Interviewer: We start with a nanobody against the bacterial small ribosomal subunit protein bS20.

Target: MANTKTAKKQILVSRRNQERNVHFKTMLKTSIKKARTAMAGEDKEAAKAALDAAVKRIYKSATKRLIKKQNASRKVSRLMLAFNRQFGEKAEA

Starting design: QVQLVESGGGLVQVGGSLRLSCVVSGSISRLLLIGWYRQAPGKRREMVADIMLFGTTSYAGSVKGRFTISRDNAKKTSYLQMNNVKPEDTGVYYCRLLNPGQYWGQGTQVTVSS

A model of the two together, with the target as the first chain:
């Protein structure tokens, strides 16, 4: 009887943790998509703001260990290259 | 190797101003995310402000309207302008760089006295 209640509690805790991680990963994907969408437009200043927001979320996700630091580095580099490709300038001077 | 050196700390009276500097040196050509953290004795290190590549800033609620973070990419330097300082601003101020590895300076002491 006690073992069954303990097992159900552990399952509930595991599901809550999984749902939280999926939510954060979805927010990360959304932020990256918003940056790429802004970079496809003509408003360079909006693209800069969206890129700053995406980079901040990528680094925050790495700090929370939701992604590895090397994965974060690659995501940031790809976004900076996409910005430069669209607007003809380096993402960093 | 990458080094961060903070400077500009010291004794400042309540209501006064102080400007901290963080100079980044070594084999790094750009600053991506740079920020300032502080640690009071017996407390955890806390974020004060950060600044992104294109100038987007973020501040802790306790310093909004009083502190201003800035960056000079040519000098590889970040500044923290501290205005209207309060006793709770006392602590060691650390510069942090994410690029994307994490680098910290050794800190500079700020002491607010009445």
């Amino acid at each position: 009887m006690a073992n069954t209640k303990t097992a159900k509690k552990q399952i509930l805790v595991s599901r809550r943790n999984q749902e939280r991680n999926v939510h954060f990963k979805t927010m990360l994907k959304t932020s990256i998509k918003k940056a790429r969408t802004a970079m496809a437009g003509e408003d360079k200043e909006a693209a800069k703001a969206a890129l700053d927001a995406a980079v901040k979320r990528i680094y925050k996700s790495a700090t929370k260990r939701l992604i590895k630091k090397q994965n974060a580095s690659r995501k940031v580099s790809r976004l900076m290259l996409a910005f430069n490709r669209q607007f003809g300038e380096k993402a960093e001077a | 190797q990458v080094q961060l050196v903070e400077s500009g700390g010291g004794l400042v009276q309540v209501g006064g101003s102080l400007r901290l500097s963080c100079v980044v040196s070594g084999s790094i050509s750009r600053l991506l995310l740079i920020g300032w953290y502080r640690q009071a004795p017996g407390k955890r290190r806390e974020m004060v402000a950060d600044i992104m590549l294109f100038g987007t800033t973020s501040y802790a609620g306790s310093v909004k309207g009083r502190f201003t973070i800035s960056r000079d990419n040519a000098k590889k330097t970040s500044y923290l302008q501290m205005n209207n300082v309060k006793p709770e601003d006392t602590g060691v101020y650390y510069c942090r760089l994410l690029n994307p590895g994490q680098y910290w300076g050794q800190g500079t002491q700020v002491t607010v006295s009445s």

With each chain numbered sequentially, how does the binder sit?

Designer: It lies against a helical face of the target. In CDR2, M52 packs on target D52, V55 and K56, and F54 on K48, L51, D52 and F83. Binder T56 and the F54 backbone hydrogen-bond to D52, and binder S58 to K56. L32 in CDR1 and L98 and P100 in CDR3 gather around target Y59. All structures and binding effects here are computed, not measured in a laboratory.

Interviewer: The first replacement in the binder is M52N, at the methionine lying across target D52, V55 and K56. What happens?

Designer: It is predicted to impair binding, so the starting design remains the incumbent. No reliable pose emerges. A short, polar asparagine probably cannot cover the valine and the lysine's carbon chain as methionine does.

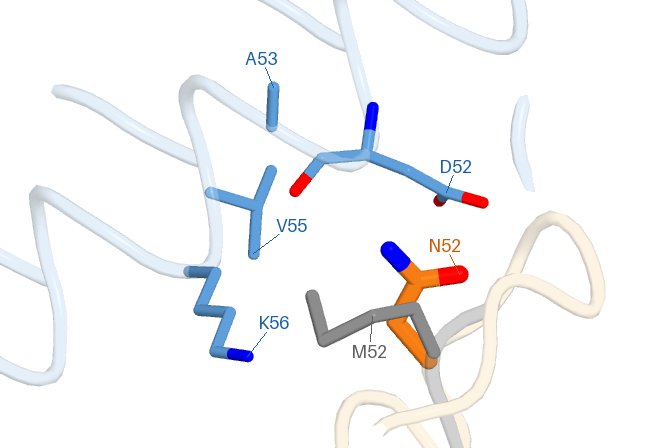
M52N overlaid on the earlier pose near target D52, V55 and K56, with the old side chain gray, the new one orange and target residues blue. These views use one predicted model apiece and draw its polar contacts as dashes; the discussion ignores those that don't recur across predictions.

Interviewer: Next come L31F and L32W in CDR1, with N99H in CDR3. L31 has no stable contact, L32 rests on target Y59, and N99 grazes it.

Designer: This comes out far ahead in the prediction and becomes the incumbent. The pose shifts: F31 packs on target V76 and M80 and hydrogen-bonds through its backbone to Y59. W32 has no lasting contact, and H99 only brushes Y59. Binder L33 gains target V55 and K56, and the L53 backbone bonds to D52. More buried hydrophobic surface may explain the gain, but no single replacement can claim it.

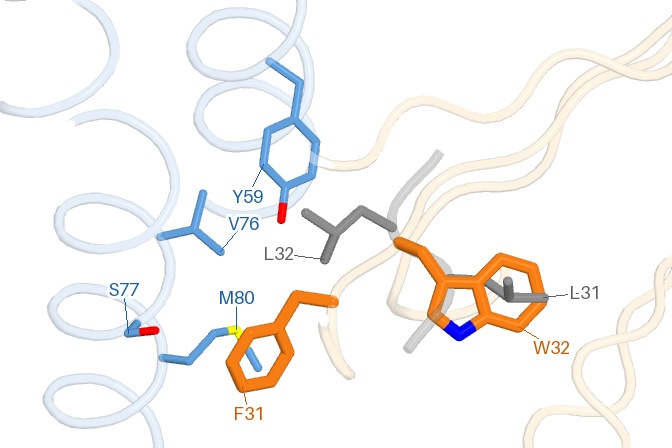
L31F and L32W near target Y59, V76 and M80, with the old binder overlaid on the new pose.

Interviewer: What about H99N alone, reversing one of those? The histidine hardly touches target Y59.

Designer: It is predicted to bind far worse, with no dependable pose, and is dropped. Histidine evidently matters in this setting, though its slight contact does not explain why.

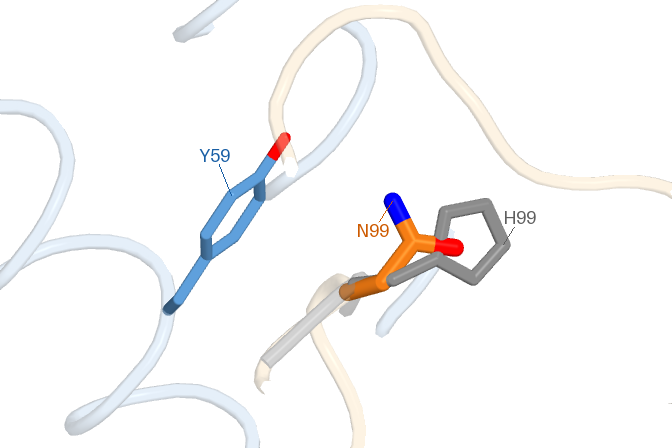
H99N overlaid on the earlier pose beside target Y59.

Interviewer: Then S29T, P100H and G101V. Binder S29 skims target Y59, P100 packs on Y59, K69, A72 and S73, and G101 lightly meets T63 and K69.

Designer: The variant is far inferior by the score, and the incumbent stays. Its placement is uncertain. Losing proline's compact, rigid ring is a plausible cause, although the other replacements could contribute.

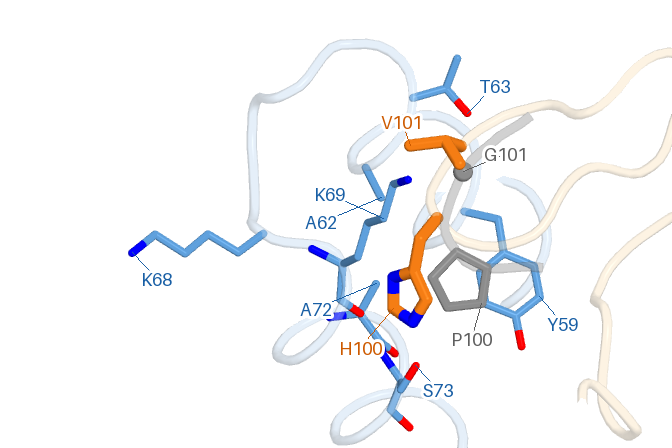
P100H and G101V overlaid on the earlier pose near target Y59, T63, K69, A72 and S73.

Interviewer: How does F54V fare? In the incumbent, that ring contacts target K48, L51, D52, M80 and F83.

Designer: It is predicted to destabilize the complex greatly and is discarded. No convincing pose remains. Valine is hydrophobic too, but presumably too small to span that patch.

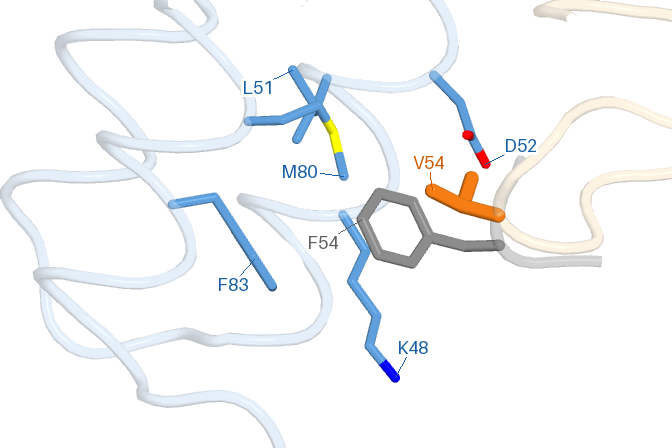
F54V overlaid on the earlier pose among target K48, L51, D52, M80 and F83.

Interviewer: This round combines S29T, L33I and G101L. Binder S29 and G101 have only glancing contacts, while L33 lies on target V55, K56 and Y59.

Designer: The prediction is about level, so the incumbent holds. I33 keeps leucine's partners, T29 makes no steady contact, and L101 reaches target A62. The binder's Q102 backbone bonds to T63, but P100 loses A72 and S73, and binder R96 approaches the similarly charged target K56. The gains and losses may cancel.

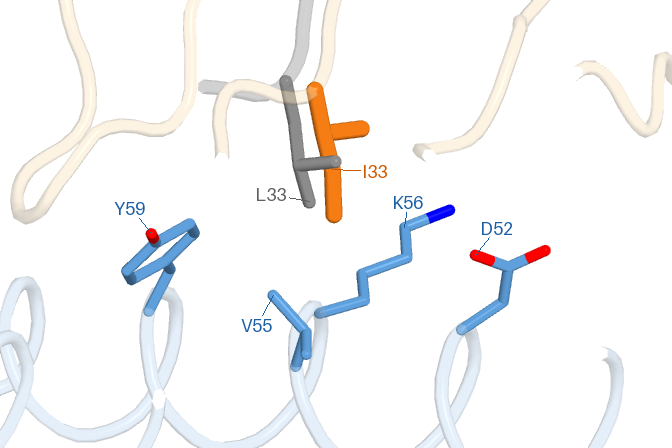
L33I beside target V55, K56 and Y59.

Interviewer: And T56I, at the CDR2 threonine that hydrogen-bonds to target D52?

Designer: It falls far behind in the prediction and is not kept. The binder has no trustworthy placement. Isoleucine retains the branched shape but lacks the hydroxyl, which suggests that the aspartate needs a polar partner here.

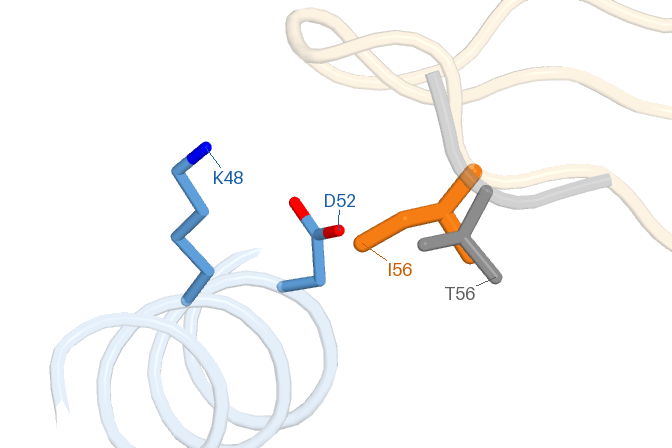
T56I overlaid on the earlier pose near target K48 and D52.

Interviewer: Now S29Y, F54Q and H99L. Binder S29 and H99 just brush target Y59, and F54 covers the patch around L51.

Designer: Predicted binding is much worse, leaving the incumbent in place. The binder adopts a different pose, with Y29 on target K48, L51 and F83, L99 on Y59 and V76, and Q54 scarcely reaching K56. Tyrosine takes over part of phenylalanine's site, hinting that this patch suits an aromatic ring, yet the rearrangement apparently does not compensate.

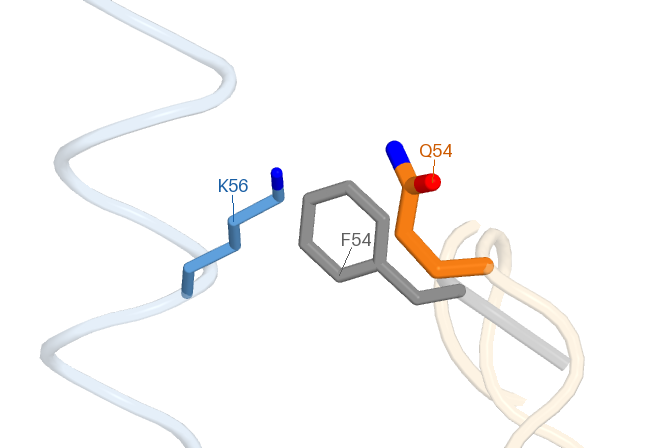
F54Q near target K56, with the old binder overlaid on the new pose.

Interviewer: What does G55R do? This CDR2 glycine has no regular contact with the target.

Designer: It is predicted to improve binding and gives us a new incumbent. R55 itself only grazes target D52, but neighboring T56 adds packing and a backbone hydrogen bond to that residue. The arginine may settle the loop, and its positive charge may suit the nearby acid.

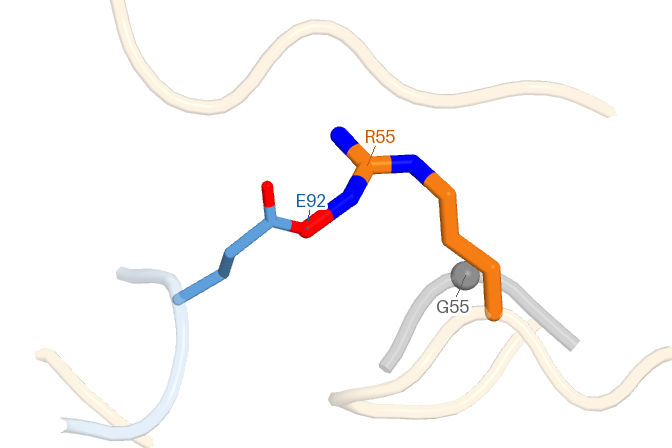
G55R with target E92.

Interviewer: With R55 in place, H99N comes up again, the histidine still at the edge of target Y59.

Designer: It is far inferior by the score and is set aside. Again the pose is unresolved, so R55 does not make up for whatever histidine provides.

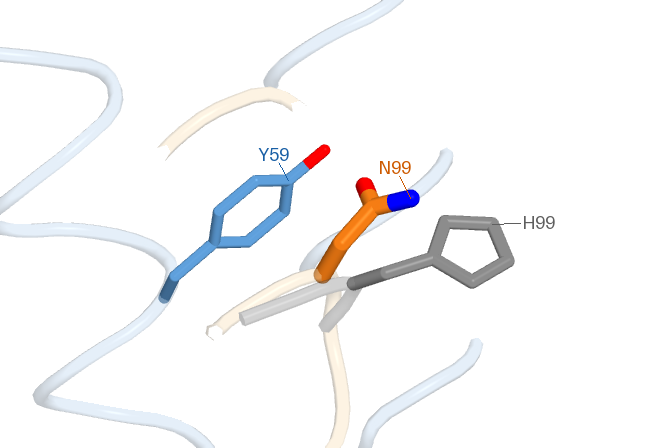
H99N overlaid on the earlier pose next to target Y59.

Interviewer: Suppose H99N comes with G101D and Q102D. In CDR3, H99 skims target Y59, G101 skims K69, and Q102 packs on T63.

Designer: That is predicted to stabilize the complex, and all three are carried forward. D101 forms a salt bridge with target K69, while N99 lightly touches Y59 and S73, and D102 barely reaches T63. Since H99N alone is unfavorable, the aspartates together seem to rescue it, plausibly by complementing this lysine-rich region.

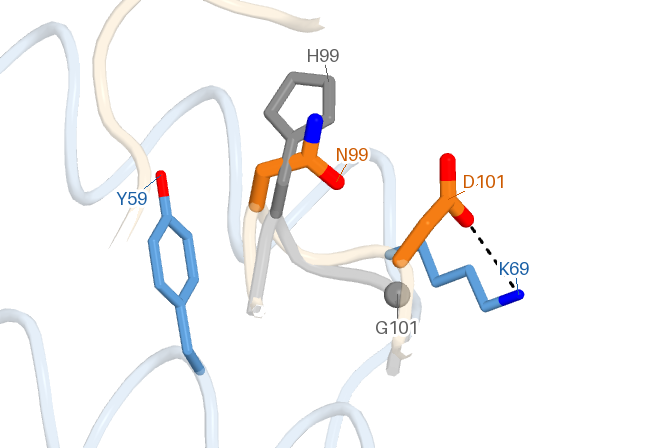
H99N and G101D near target Y59 and K69.

Interviewer: Next are L33P, L98I and D102Y. Binder L33 contacts target V55, K56 and Y59, L98 rests on Y59, and D102 is marginally against T63.

Designer: They are predicted to impair binding severely, and none is kept. P33 retains only Y59, I98 hardly touches it, and Y102 finds no stable partner. Binder M52 gains target V55, but F31 loses its backbone bond to Y59 and P100 loses A72. Thinner packing and the lost charge could both be responsible.

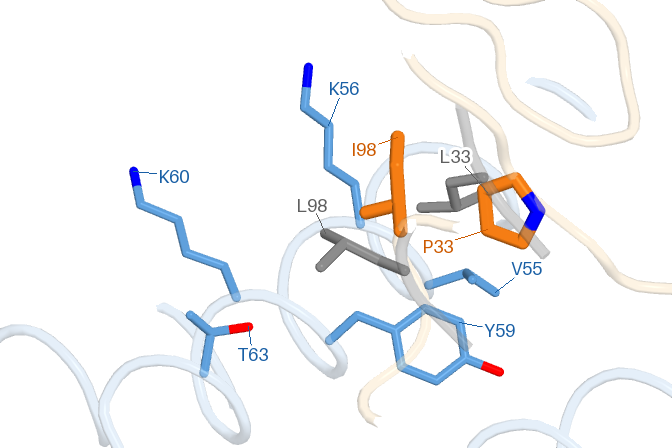
L33P and L98I near target V55, K56, Y59, K60 and T63.

Interviewer: What of L53R, F54K and D102P? Binder L53 packs on target V55 and M80, F54 fills its patch, both backbones bond to D52, and D102 grazes T63.

Designer: This comes out far behind the incumbent in the prediction. In a different pose, R53 has no consistent contact, K54 lies on target N84, and P102 meets Y59. Positive side chains probably fit poorly where hydrophobic ones were packed, especially on so basic a target.

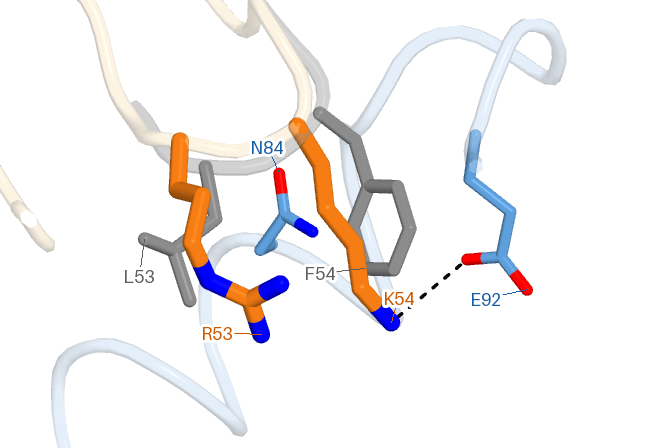
F54K and L53R near target N84 and E92, with the old binder overlaid on the new pose.

Interviewer: And L33K by itself, replacing the leucine on target V55, K56 and Y59?

Designer: It is predicted to bind much worse, so leucine stays. K33 holds no contact and the pose shifts. Binder F31 loses Y59, V76 and M80, while W32 picks up V55 and Y59 and R30 reaches M80. A lysine near target K56 likely brings repulsion as well as poorer packing.

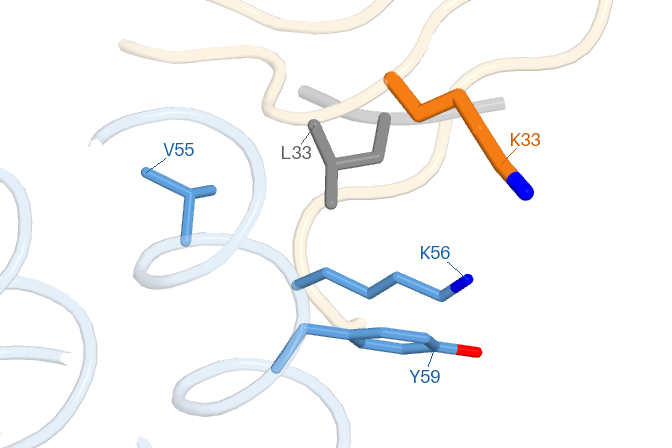
L33K near target V55, K56 and Y59.

Interviewer: D102Q restores the original glutamine, where the binder's aspartate only brushes target T63. What follows?

Designer: A large predicted destabilization, so the incumbent keeps D102. The pose moves, and Q102 has no lasting contact. Direct contacts do not account for this, but negative charge may help at longer range. D101 alone is evidently not enough to support N99.

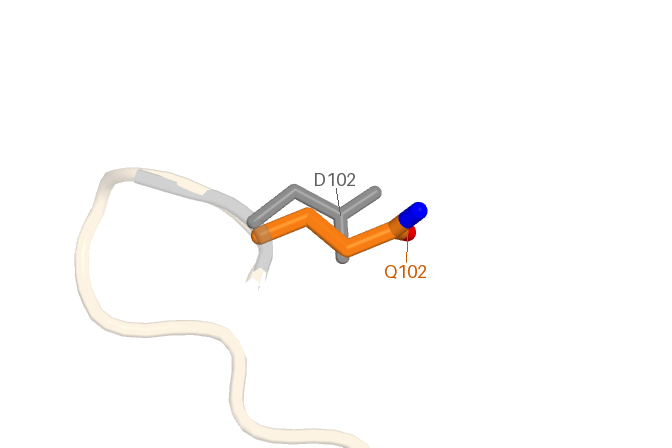
D102Q, with the old binder overlaid on the new pose and no target residue close enough to draw.

Interviewer: Then N99S, where the binder's asparagine lightly meets target Y59 and S73.

Designer: It is essentially tied by the score, and N99 stays. Serine makes the same faint contacts, and binder F54 adds target A91. With both aspartates present, either small polar residue appears acceptable.

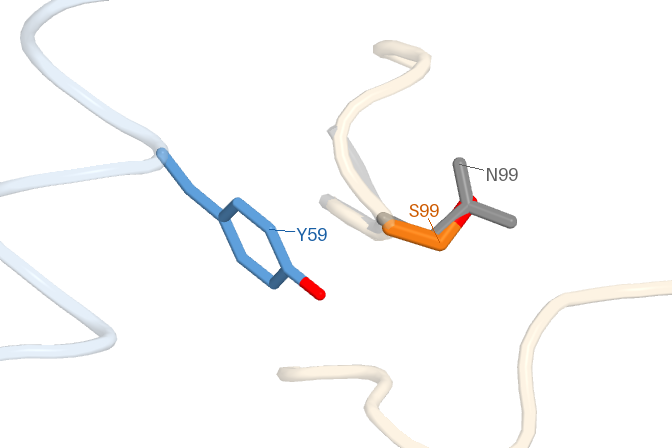
N99S beside target Y59.

Interviewer: How about F31L? That CDR1 phenylalanine packs on target V76, M80 and A91, with a backbone bond to Y59.

Designer: It is superior by the score and becomes the incumbent. L31 has no steady contact, but the pose shifts and binder W32 packs on target L51, V55 and Y59. Binder L33 gives up V55 and Y59, and L53 loses its bond to D52. The smaller leucine may let tryptophan occupy the hydrophobic surface, outweighing those losses.

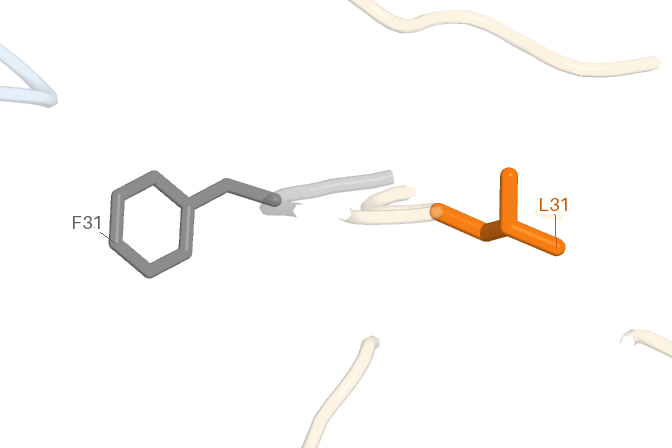
F31L, with the old binder overlaid on the new pose and no target residue near enough to show.

Interviewer: Now F54Y, N99M and D101N. Binder F54 sits on target K48, L51, D52 and A91, N99 grazes Y59, and D101 pairs with K69.

Designer: The set is predicted to bind worse and is not adopted. Y54 preserves the ring's contacts, M99 packs on target K56 and Y59, and binder N73 gains E92. However, N101 loses the salt bridge, binder L33 and S58 lose K56, and L98 leaves Y59. The missing charge is a reasonable suspect, though it is not isolated.

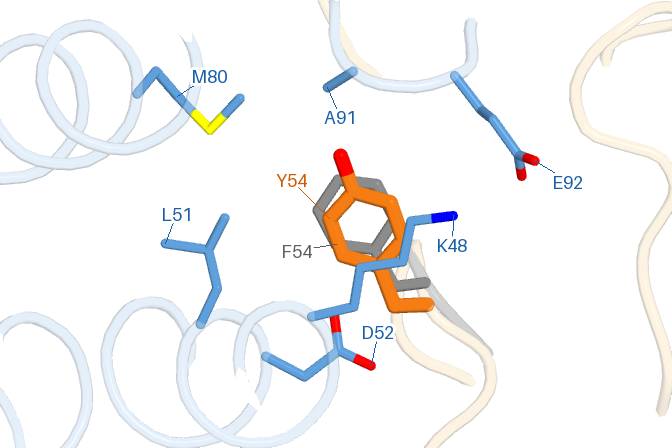
F54Y among target K48, L51, D52, M80, A91 and E92.

Interviewer: Which design is best overall?

Designer: The incumbent carrying L32W, G55R, G101D and Q102D. It is far superior to the start by the score, with a confidently predicted interface.

Final design: QVQLVESGGGLVQVGGSLRLSCVVSGSISRLWLIGWYRQAPGKRREMVADIMLFRTTSYAGSVKGRFTISRDNAKKTSYLQMNNVKPEDTGVYYCRLLNPDDYWGQGTQVTVSS

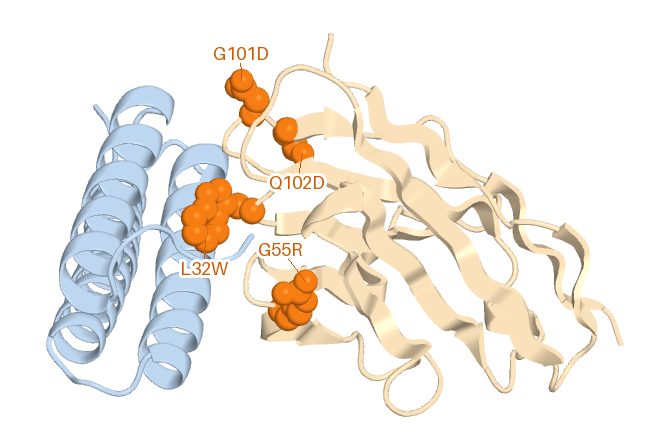
The whole final complex, with the target pale blue, the binder pale orange and side chains that differ from the start as orange spheres.

Interviewer: So what does this target want from a binder?

Designer: The predictions favor hydrophobic cover with specific polar partners around it. Binder W32 spreads over target L51, V55, Y59, V76 and M80, and does better beside leucine than phenylalanine at 31. Binder position 54 suits an aromatic ring against K48 and L51, and 52 a long nonpolar chain over V55 and K56. Binder L98 and P100 enclose Y59.

Target D52 takes hydrogen bonds from the CDR2 backbone and the T56 hydroxyl, with arginine favored over glycine at binder position 55. The target's lysines suit acids: binder D50 pairs with K56 and D101 with K69, while D102 matters despite little contact.

The predictions argue against shrinking binder F54, making M52 short and polar, removing the T56 hydroxyl, putting lysine at 33 or neutralizing D102. Asparagine at 99 also fares poorly beside W32 and F31 unless both CDR3 aspartates accompany it, so each replacement has to be judged with its neighbors.